User: The target is an extensin family protein from Klebsiella.

Target sequence: MADSGGECPLQNVVRVRDFGAVKLSSSFLASCPLALSSALYLQQQAKPLTRRMLGQELRQVDHFGSYACRNIYHRQNARRSEHATAEALDISGFRLADGRRISVLKGWPDAQYHPWLQALLTGGCGYYGNALGPDYNAAHANHFHLGMRGQGFCF

Starting minibinder: MDPMTDEDILLYARAELPDGSESEIAEEAARIREAEDNLDRSGIATIEVLGERITLERVRPEDQ

Predicted complex (target, then binder):
């Protein structure tokens, strides 16, 4: 389906509203591989790391979403990014069971949270094709990019 | 949804069950395939990942 009258042609995507006990700041659209990789990552890496390193249950993932349709806005080239096909999730922060909210922006330079956030990012390498965080470049100062394309490239 | 290849589904089943027998991995792969078929047929599927149930809802233009 080449064009759909101003809509981005997203077929074969699913909406994810939560990952069970781990909630989301909002639902997001995902390709099936993104949804499955994210489910595995949260269950096998993020939750155990949060328990082990902070003694807390991970309650929520805050995110800037996965899908961005740029036909409404201004740029055709955005339709070719991982976000134009719902193949990447941008995580902006986390909420813990004790009520703490740790954003990537403020937590990454924080000596208390940096090791935990680094472990979360590094743990993404086994589940996603690329995992990019604040040390990759300035554009990632406030989020982790967890994308399906690539062969496990992490920065 | 473009169908995941059988190889892709098997990779996810192995990742979910790193200590699973070949028969356990094959059964999990079959459950993932069935969830994909349910999405195609009814627009909704539920998967279970390490004890957590996750509901997936197919999105079509008329639904949003």
């Amino acid at each position: 389906m080449a064009d759909s009258g101003g809509e981005c042609p997203l077929q074969n995507v699913v909406r994810v509203r939560d990952f069970g006990a781990v909630k989301l700041s909002s639902s997001f659209l995902a390709s099936c591989p993104l949804a499955l990789s994210s489910a595995l990552y949260l269950q096998q890496q993020a939750k155990p790391l949060t328990r082990r390193m902070l003694g807390q249950e991970l309650r929520q993932v805050d995110h800037f979403g996965s899908y961005a349709c740029r036909n409404i806005y201004h740029r055709q080239n955005a339709r070719r990014s991982e976000h134009a096909t719902a193949e990447a999730l941008d995580i902006s922060g986390f909420r813990l069971a004790d009520g703490r909210r740790i954003s990537v922006l403020k937590g990454w330079p924080d000596a208390q949270y940096h090791p935990w956030l680094q472990a979360l990012l590094t743990g993404g390498c086994g589940y996603y094709g690329n995992a990019l965080g604040p040390d990759y470049n300035a554009a990632h100062a406030n989020h982790f990019h967890l994308g399906m394309r690539g062969q496990g490239f992490c920065f | 949804m473009d169908p995941m290849t059988d190889e892709d589904i098997l990779l996810y089943a192995r990742a979910e069950l790193p200590d699973g027998s070949e028969s356990e991995i094959a059964e999990e792969a079959a459950r993932i395939r069935e969830a994909e078929d349910n999405l195609d047929r009814s627009g909704i599927a539920t998967i279970e990942v390490l004890g957590e149930r996750i509901t997936l809802e197919r999105v079509r233009p008329e639904d949003q």

The structures and binding effects discussed here are all computed, not measured. What happens with Y12→F + E57→Y + V59→S in the binder?

Reply: A large loss is predicted, and the mutant cannot be placed reliably on the target. In the starting design, our reference, helical Y12 hydrogen-bonds to target S37 and the P33 backbone, E57 forms a salt bridge with target R17, and V59 rests against target R15 and L29. The substitutions remove a hydroxyl, a charge and a nonpolar side chain together, so the cause is unclear.

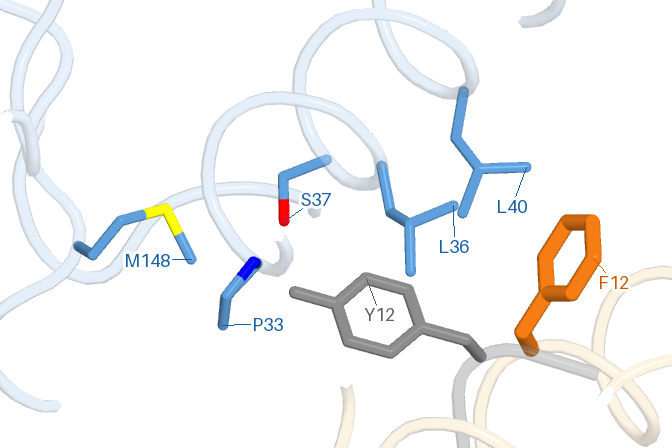
Y12→F, overlaid on the reference pose near target P33, L36, S37 and L40, with the old side chain gray, the new one orange and target residues blue. Each close-up shows one of several predicted models, with close polar atoms joined by dashes; the discussion ignores those that don't recur across predictions.

User: What about V49→I + R58→D?

Reply: Computed binding falls sharply, with no dependable pose. V49, on the binder's first strand, sits against target helix residues A39, L40 and Q43, where isoleucine might be too bulky. R58 only grazes target V13 and V14, though reversing its charge could also matter.

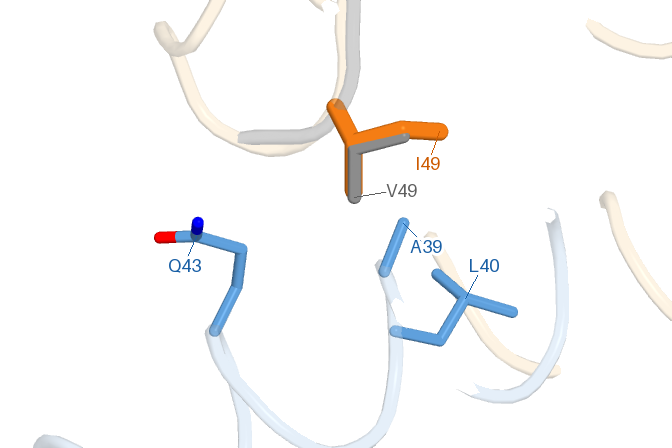
V49→I beside target A39, L40 and Q43.

User: And E57→Y + V59→S, keeping Y12?

Reply: This is also predicted to be strongly deleterious, and the pose is again uncertain, so the loss does not require Y12→F. E57 lies on the binder's second strand, whose backbone pairs with target R15. Tyrosine cannot replace its charge attraction to target R17, although V59→S may contribute too.

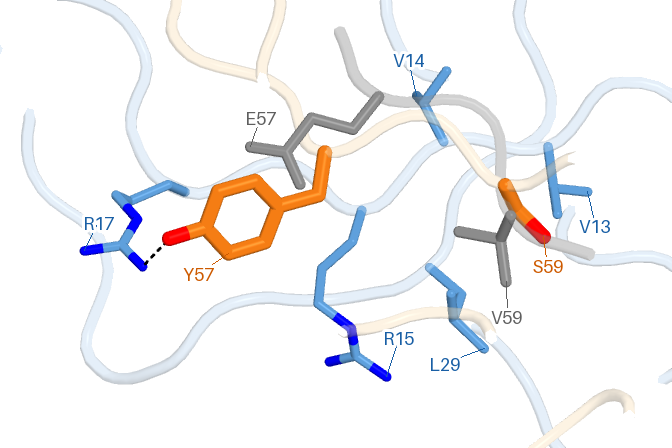
E57→Y + V59→S near target V13, R15, R17 and L29.

User: How does E57→Q + R58→F fare?

Reply: It is predicted to impair binding, and no trustworthy pose emerges. Glutamine keeps the shape of E57 without its charge, which again hints that the salt bridge to target R17 matters. The effect of phenylalanine at 58 cannot be separated out.

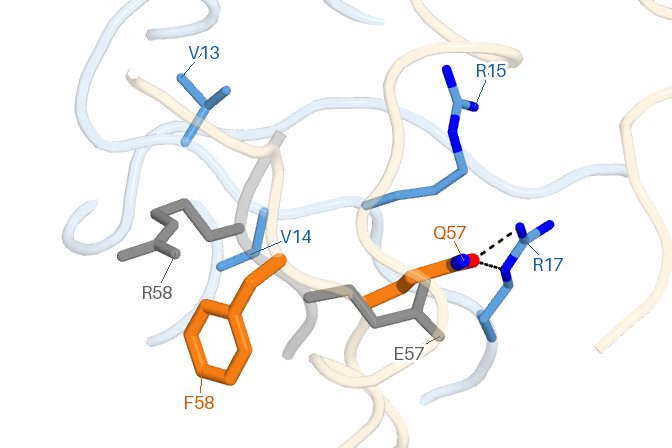
E57→Q + R58→F near target V13, V14, R15 and R17.

User: What does L39→M + Q64→A do?

Reply: It gives a large predicted loss, leaving the binder's position unresolved. L39, in the second helix, contacts target V14, while terminal Q64 has no steady partner. Flexible methionine may fit that valine less well than branched leucine.

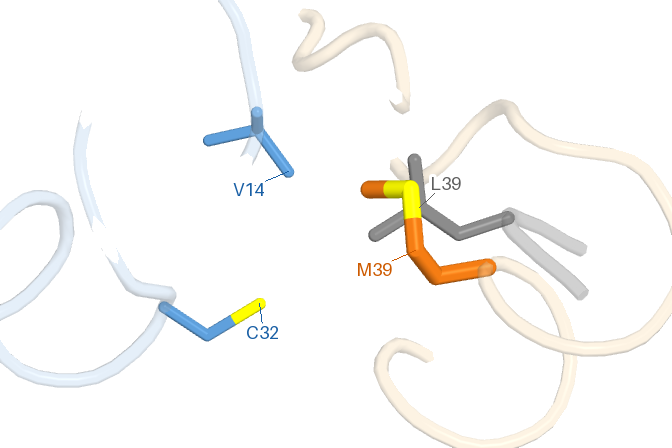
L39→M near target V14 and C32.

User: And Y12→F + L56→D?

Reply: Computed binding goes down, without a reliable pose. L56, on the second strand, also contacts target V14, and aspartate would put a charge against this nonpolar surface. That is a plausible cost, but position 12 loses its hydrogen-bonding hydroxyl at the same time.

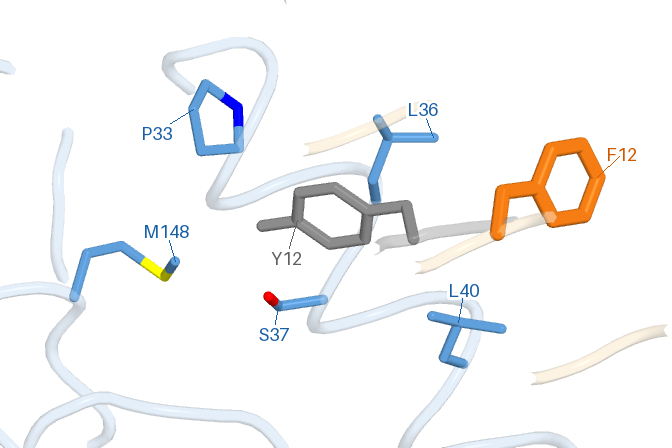
Y12→F, overlaid on the reference pose near target P33, L36, S37 and L40.

User: What about P3→A + Y12→F + E57→Y?

Reply: The combination is predicted to be deleterious, and its placement is doubtful. P3, in the binder's opening loop, has no steady target contact to lose. Replacing E57 once more forfeits the salt bridge to target R17, though Y12→F also remains a suspect.

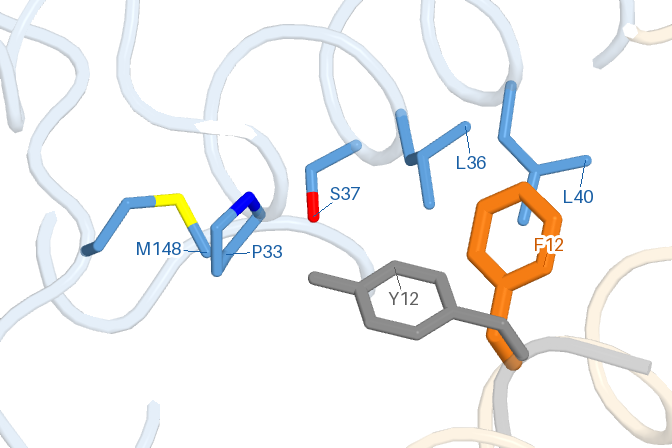
Y12→F near target P33, L36, S37 and L40.

User: And P3→A + Y12→F + L50→A?

Reply: This is predicted to improve binding and becomes the reference. F12 gives up the hydrogen bonds to target P33 and S37 but still lies against L36 and L40, which suit a nonpolar ring. In the turn between the binder's strands, A50 keeps target Q43 and lets go of Q44. Binder V49 loses Q43, and A3 makes no steady contact.

Lost contacts do not explain a gain. Still, this mutant differs from the previous one only in keeping E57 and shortening L50, so one or both of those choices seem to help.

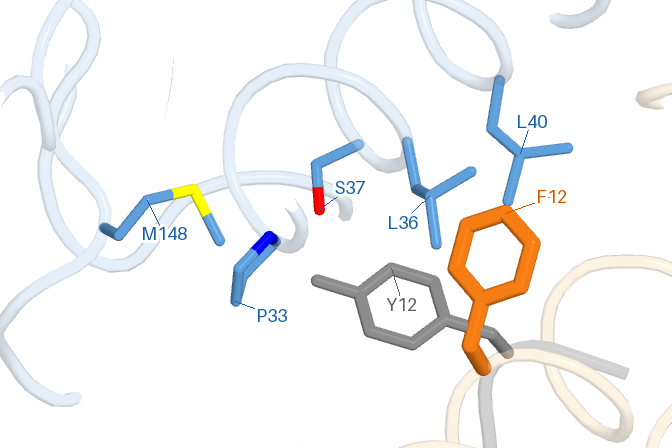
Y12→F beside target P33, L36, S37 and L40.

User: From there, what does A3→S + L56→W + R58→T do?

Reply: A large loss is predicted, with no credible pose. Binder A3 and R58 have little contact to give up, whereas L56 sits against target V14. Tryptophan there may be too large, just as aspartate may be too polar.

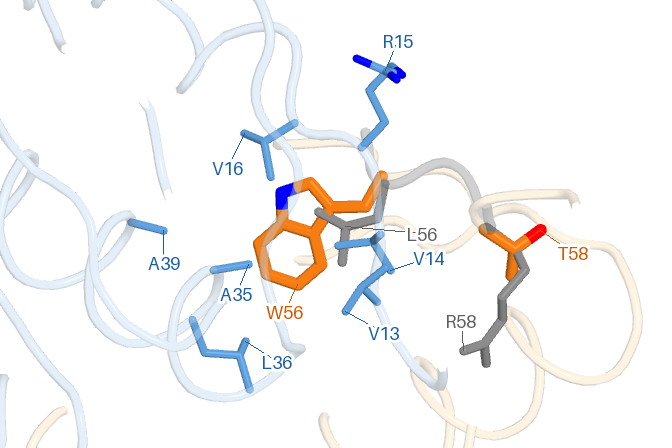
L56→W + R58→T near target V13, V14, V16 and L36.

User: How about A3→V + E16→Y?

Reply: Computed binding drops steeply, and the pose is undetermined. E16, in the first helix, lies along target L40 and hydrogen-bonds to target Q44 through backbone. A bulky ring might disturb that fit, though a role for valine at 3 cannot be excluded.

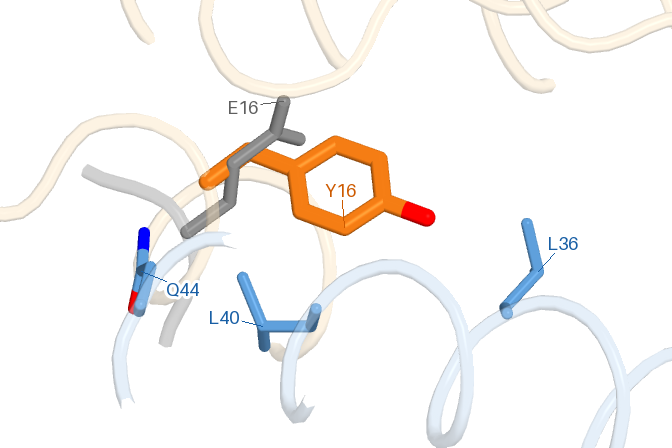
E16→Y near target L36, L40 and Q44.

User: What happens with E36→I + D37→N?

Reply: The pair is predicted to be beneficial and is carried forward as the reference. Neither second-helix residue had a steady contact before. Now I36 brushes target C32, N37 stays clear, and binder M1 picks up target N12. Less negative charge and a nonpolar group near the cysteine may help, but these contacts are too light to be a firm explanation.

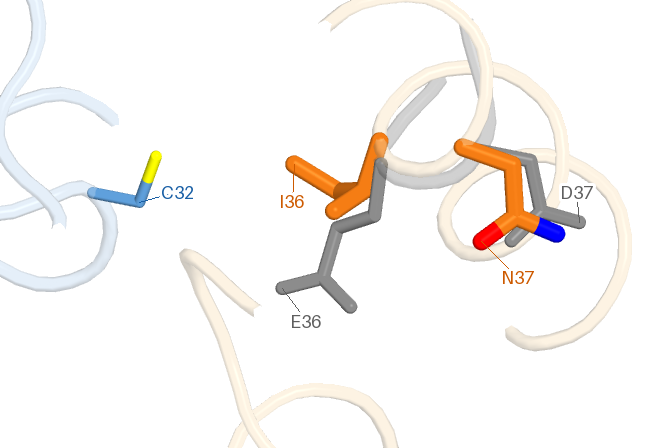
E36→I + D37→N near target C32.

User: And E16→D + A50→P?

Reply: It is predicted to impair binding severely, and the mutant finds no convincing pose. Aspartate is shorter than E16 and may not cover target L40 as well. Proline could distort the turn where A50 meets target Q43.

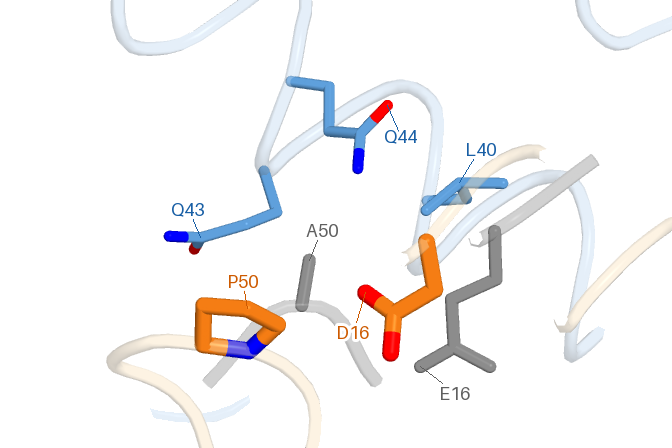
E16→D + A50→P near target L40, Q43 and Q44.

User: What about F12→Y + Q64→L?

Reply: The result is a large predicted loss. Y12 regains its hydrogen bonds to target S37 and the P33 backbone, and binder A15 gains one to target Q44, but binder I47 loses target L36. L64 touches target L10, as Q64 does in the reference. Extra hydrogen bonds need not pay, since polar groups must shed water to form them, but either substitution could be responsible.

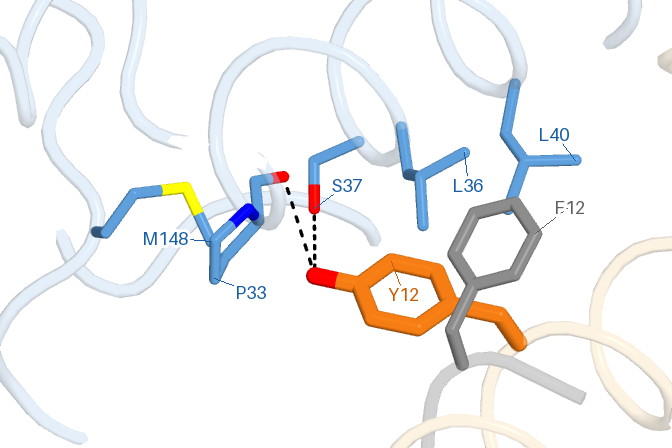
F12→Y beside target P33, L36, S37 and L40.

User: How does F12→W + V59→L do?

Reply: Computed binding goes far down. W12 keeps target L36 and L40 and adds a hydrogen bond to the L36 backbone. L59, in the loop after the second strand, keeps target V13 and L29 but loses V14 and R15, and binder Q64 leaves target L10. Binder A3, A15 and V49 gain contacts, so the loss is not simply explained, though the larger side chains may fit awkwardly.

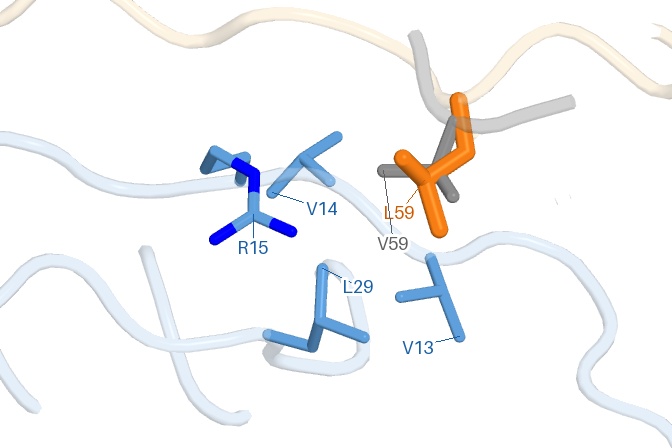
V59→L near target V13, V14, R15 and L29.

User: And D2→P + A3→D + L56→I?

Reply: This is predicted to be strongly deleterious. P2 settles against target N12, and position 3 moves from target C32, which it touches in the reference, to N12 and P33. I56 keeps target V14 and adds V16. Binder T55 pairs with the target R17 backbone, while binder V59 loses target R15. These largely added contacts do not account for the loss.

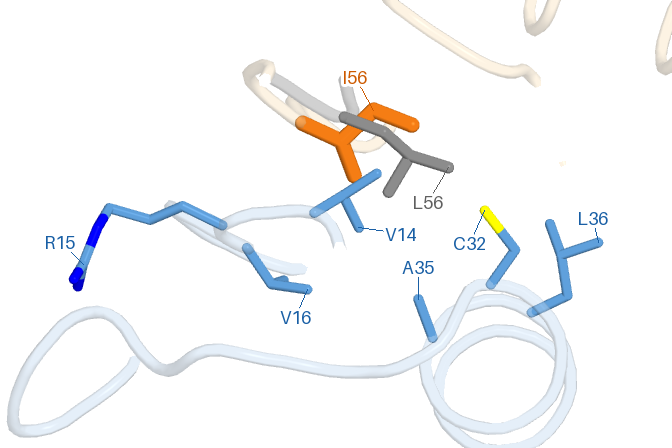
L56→I near target V14, R15 and V16.

User: What does E52→D + R53→F + E57→M do?

Reply: A loss is predicted. On the second strand, the shorter D52 forms a salt bridge with target K47 but gives up target G20 and a hydrogen bond to the A21 backbone. F53 pairs with G20 through backbone. M57 keeps the pairing with target R15 but cannot form the R17 salt bridge, a plausible cost shared by every substitution at 57. Binder D8 and I54 gain contacts, while M1 and M4 lose some.

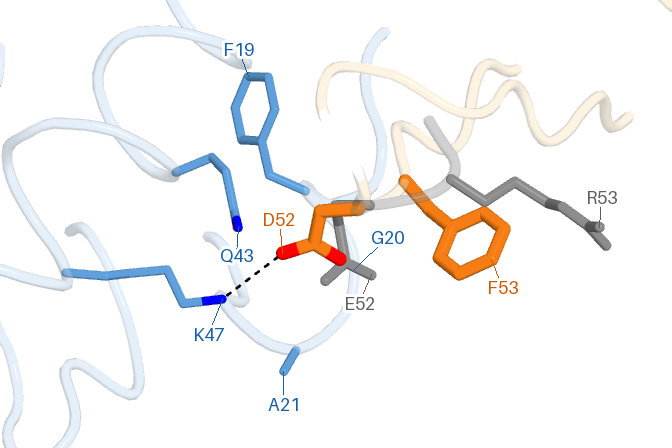
E52→D + R53→F near target G20, A21, Q43 and K47.

User: What about D8→E + V59→S?

Reply: Computed binding goes up, making this the reference. E8, in the first helix, just reaches target P33. S59 gives up the valine's contacts with target V14, R15 and L29, but stays against V13 and forms a backbone hydrogen bond with it. Binder D63 gains a salt bridge to target R15, and I36 sits more firmly against target C32.

Serine may leave the binder's tail room to reach that arginine, though E8 could share the credit. The earlier predicted losses with V59→S both included E57→Y, which now looks the likelier cause.

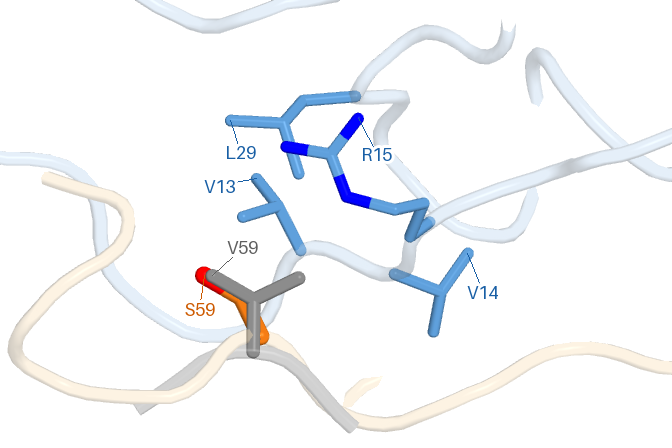
V59→S near target V13, V14, R15 and L29.

User: And L39→P + S59→V?

Reply: It is predicted to impair binding. P39 loses target V14, and proline tends to disrupt a helix. V59 recovers target V14, R15 and L29, but the salt bridge from binder D63 to R15 disappears, and binder E57 lies less closely against target R17. Either substitution could explain the loss.

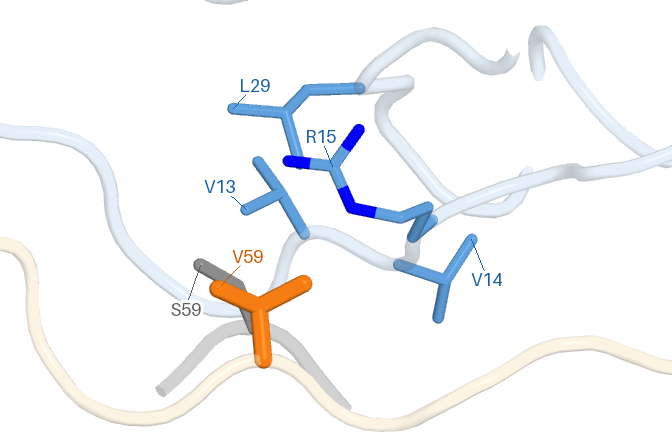
S59→V near target V13, V14, R15 and L29.

User: Which design is best overall, and what does this target want?

Reply: The best carries P3→A + D8→E + Y12→F + E36→I + D37→N + L50→A + V59→S. It shows a large predicted gain over the start, with a confidently modelled interface.

Final sequence: MDAMTDEEILLFARAELPDGSESEIAEEAARIREAINNLDRSGIATIEVAGERITLERSRPEDQ

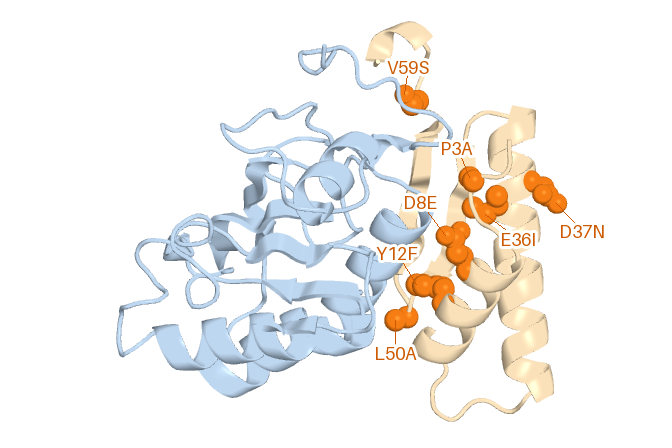
The whole final complex, with the target pale blue, the binder pale orange and side chains that differ from the start as orange spheres.

Every mutant combines substitutions, so preferences at single positions are inferences. Against the target's helix, the predictions favor mostly nonpolar cover: binder F12 on L36 and L40, M4 and I47 on L36, V49 on A39 and L40, and I36 near C32. They also favor a small alanine at binder position 50 beside target Q43, and the full length of binder E16 along target L40.

Along the target's strand, they favor backbone pairing with V13 and R15, and leucines at binder positions 39 and 56 against V14. Acidic binder residues complement the target's arginines, E57 meeting R17 and D63 meeting R15, with a small serine at 59 between them. Binder E52 reaches the target A21 backbone, and I54 covers target F19.

The predictions argue against removing the charge at binder position 57, putting a charge or a large ring at 56, placing proline at 39 or 50, and enlarging 12 or 49. They favor side chains that fit these surfaces over ones that merely add contacts.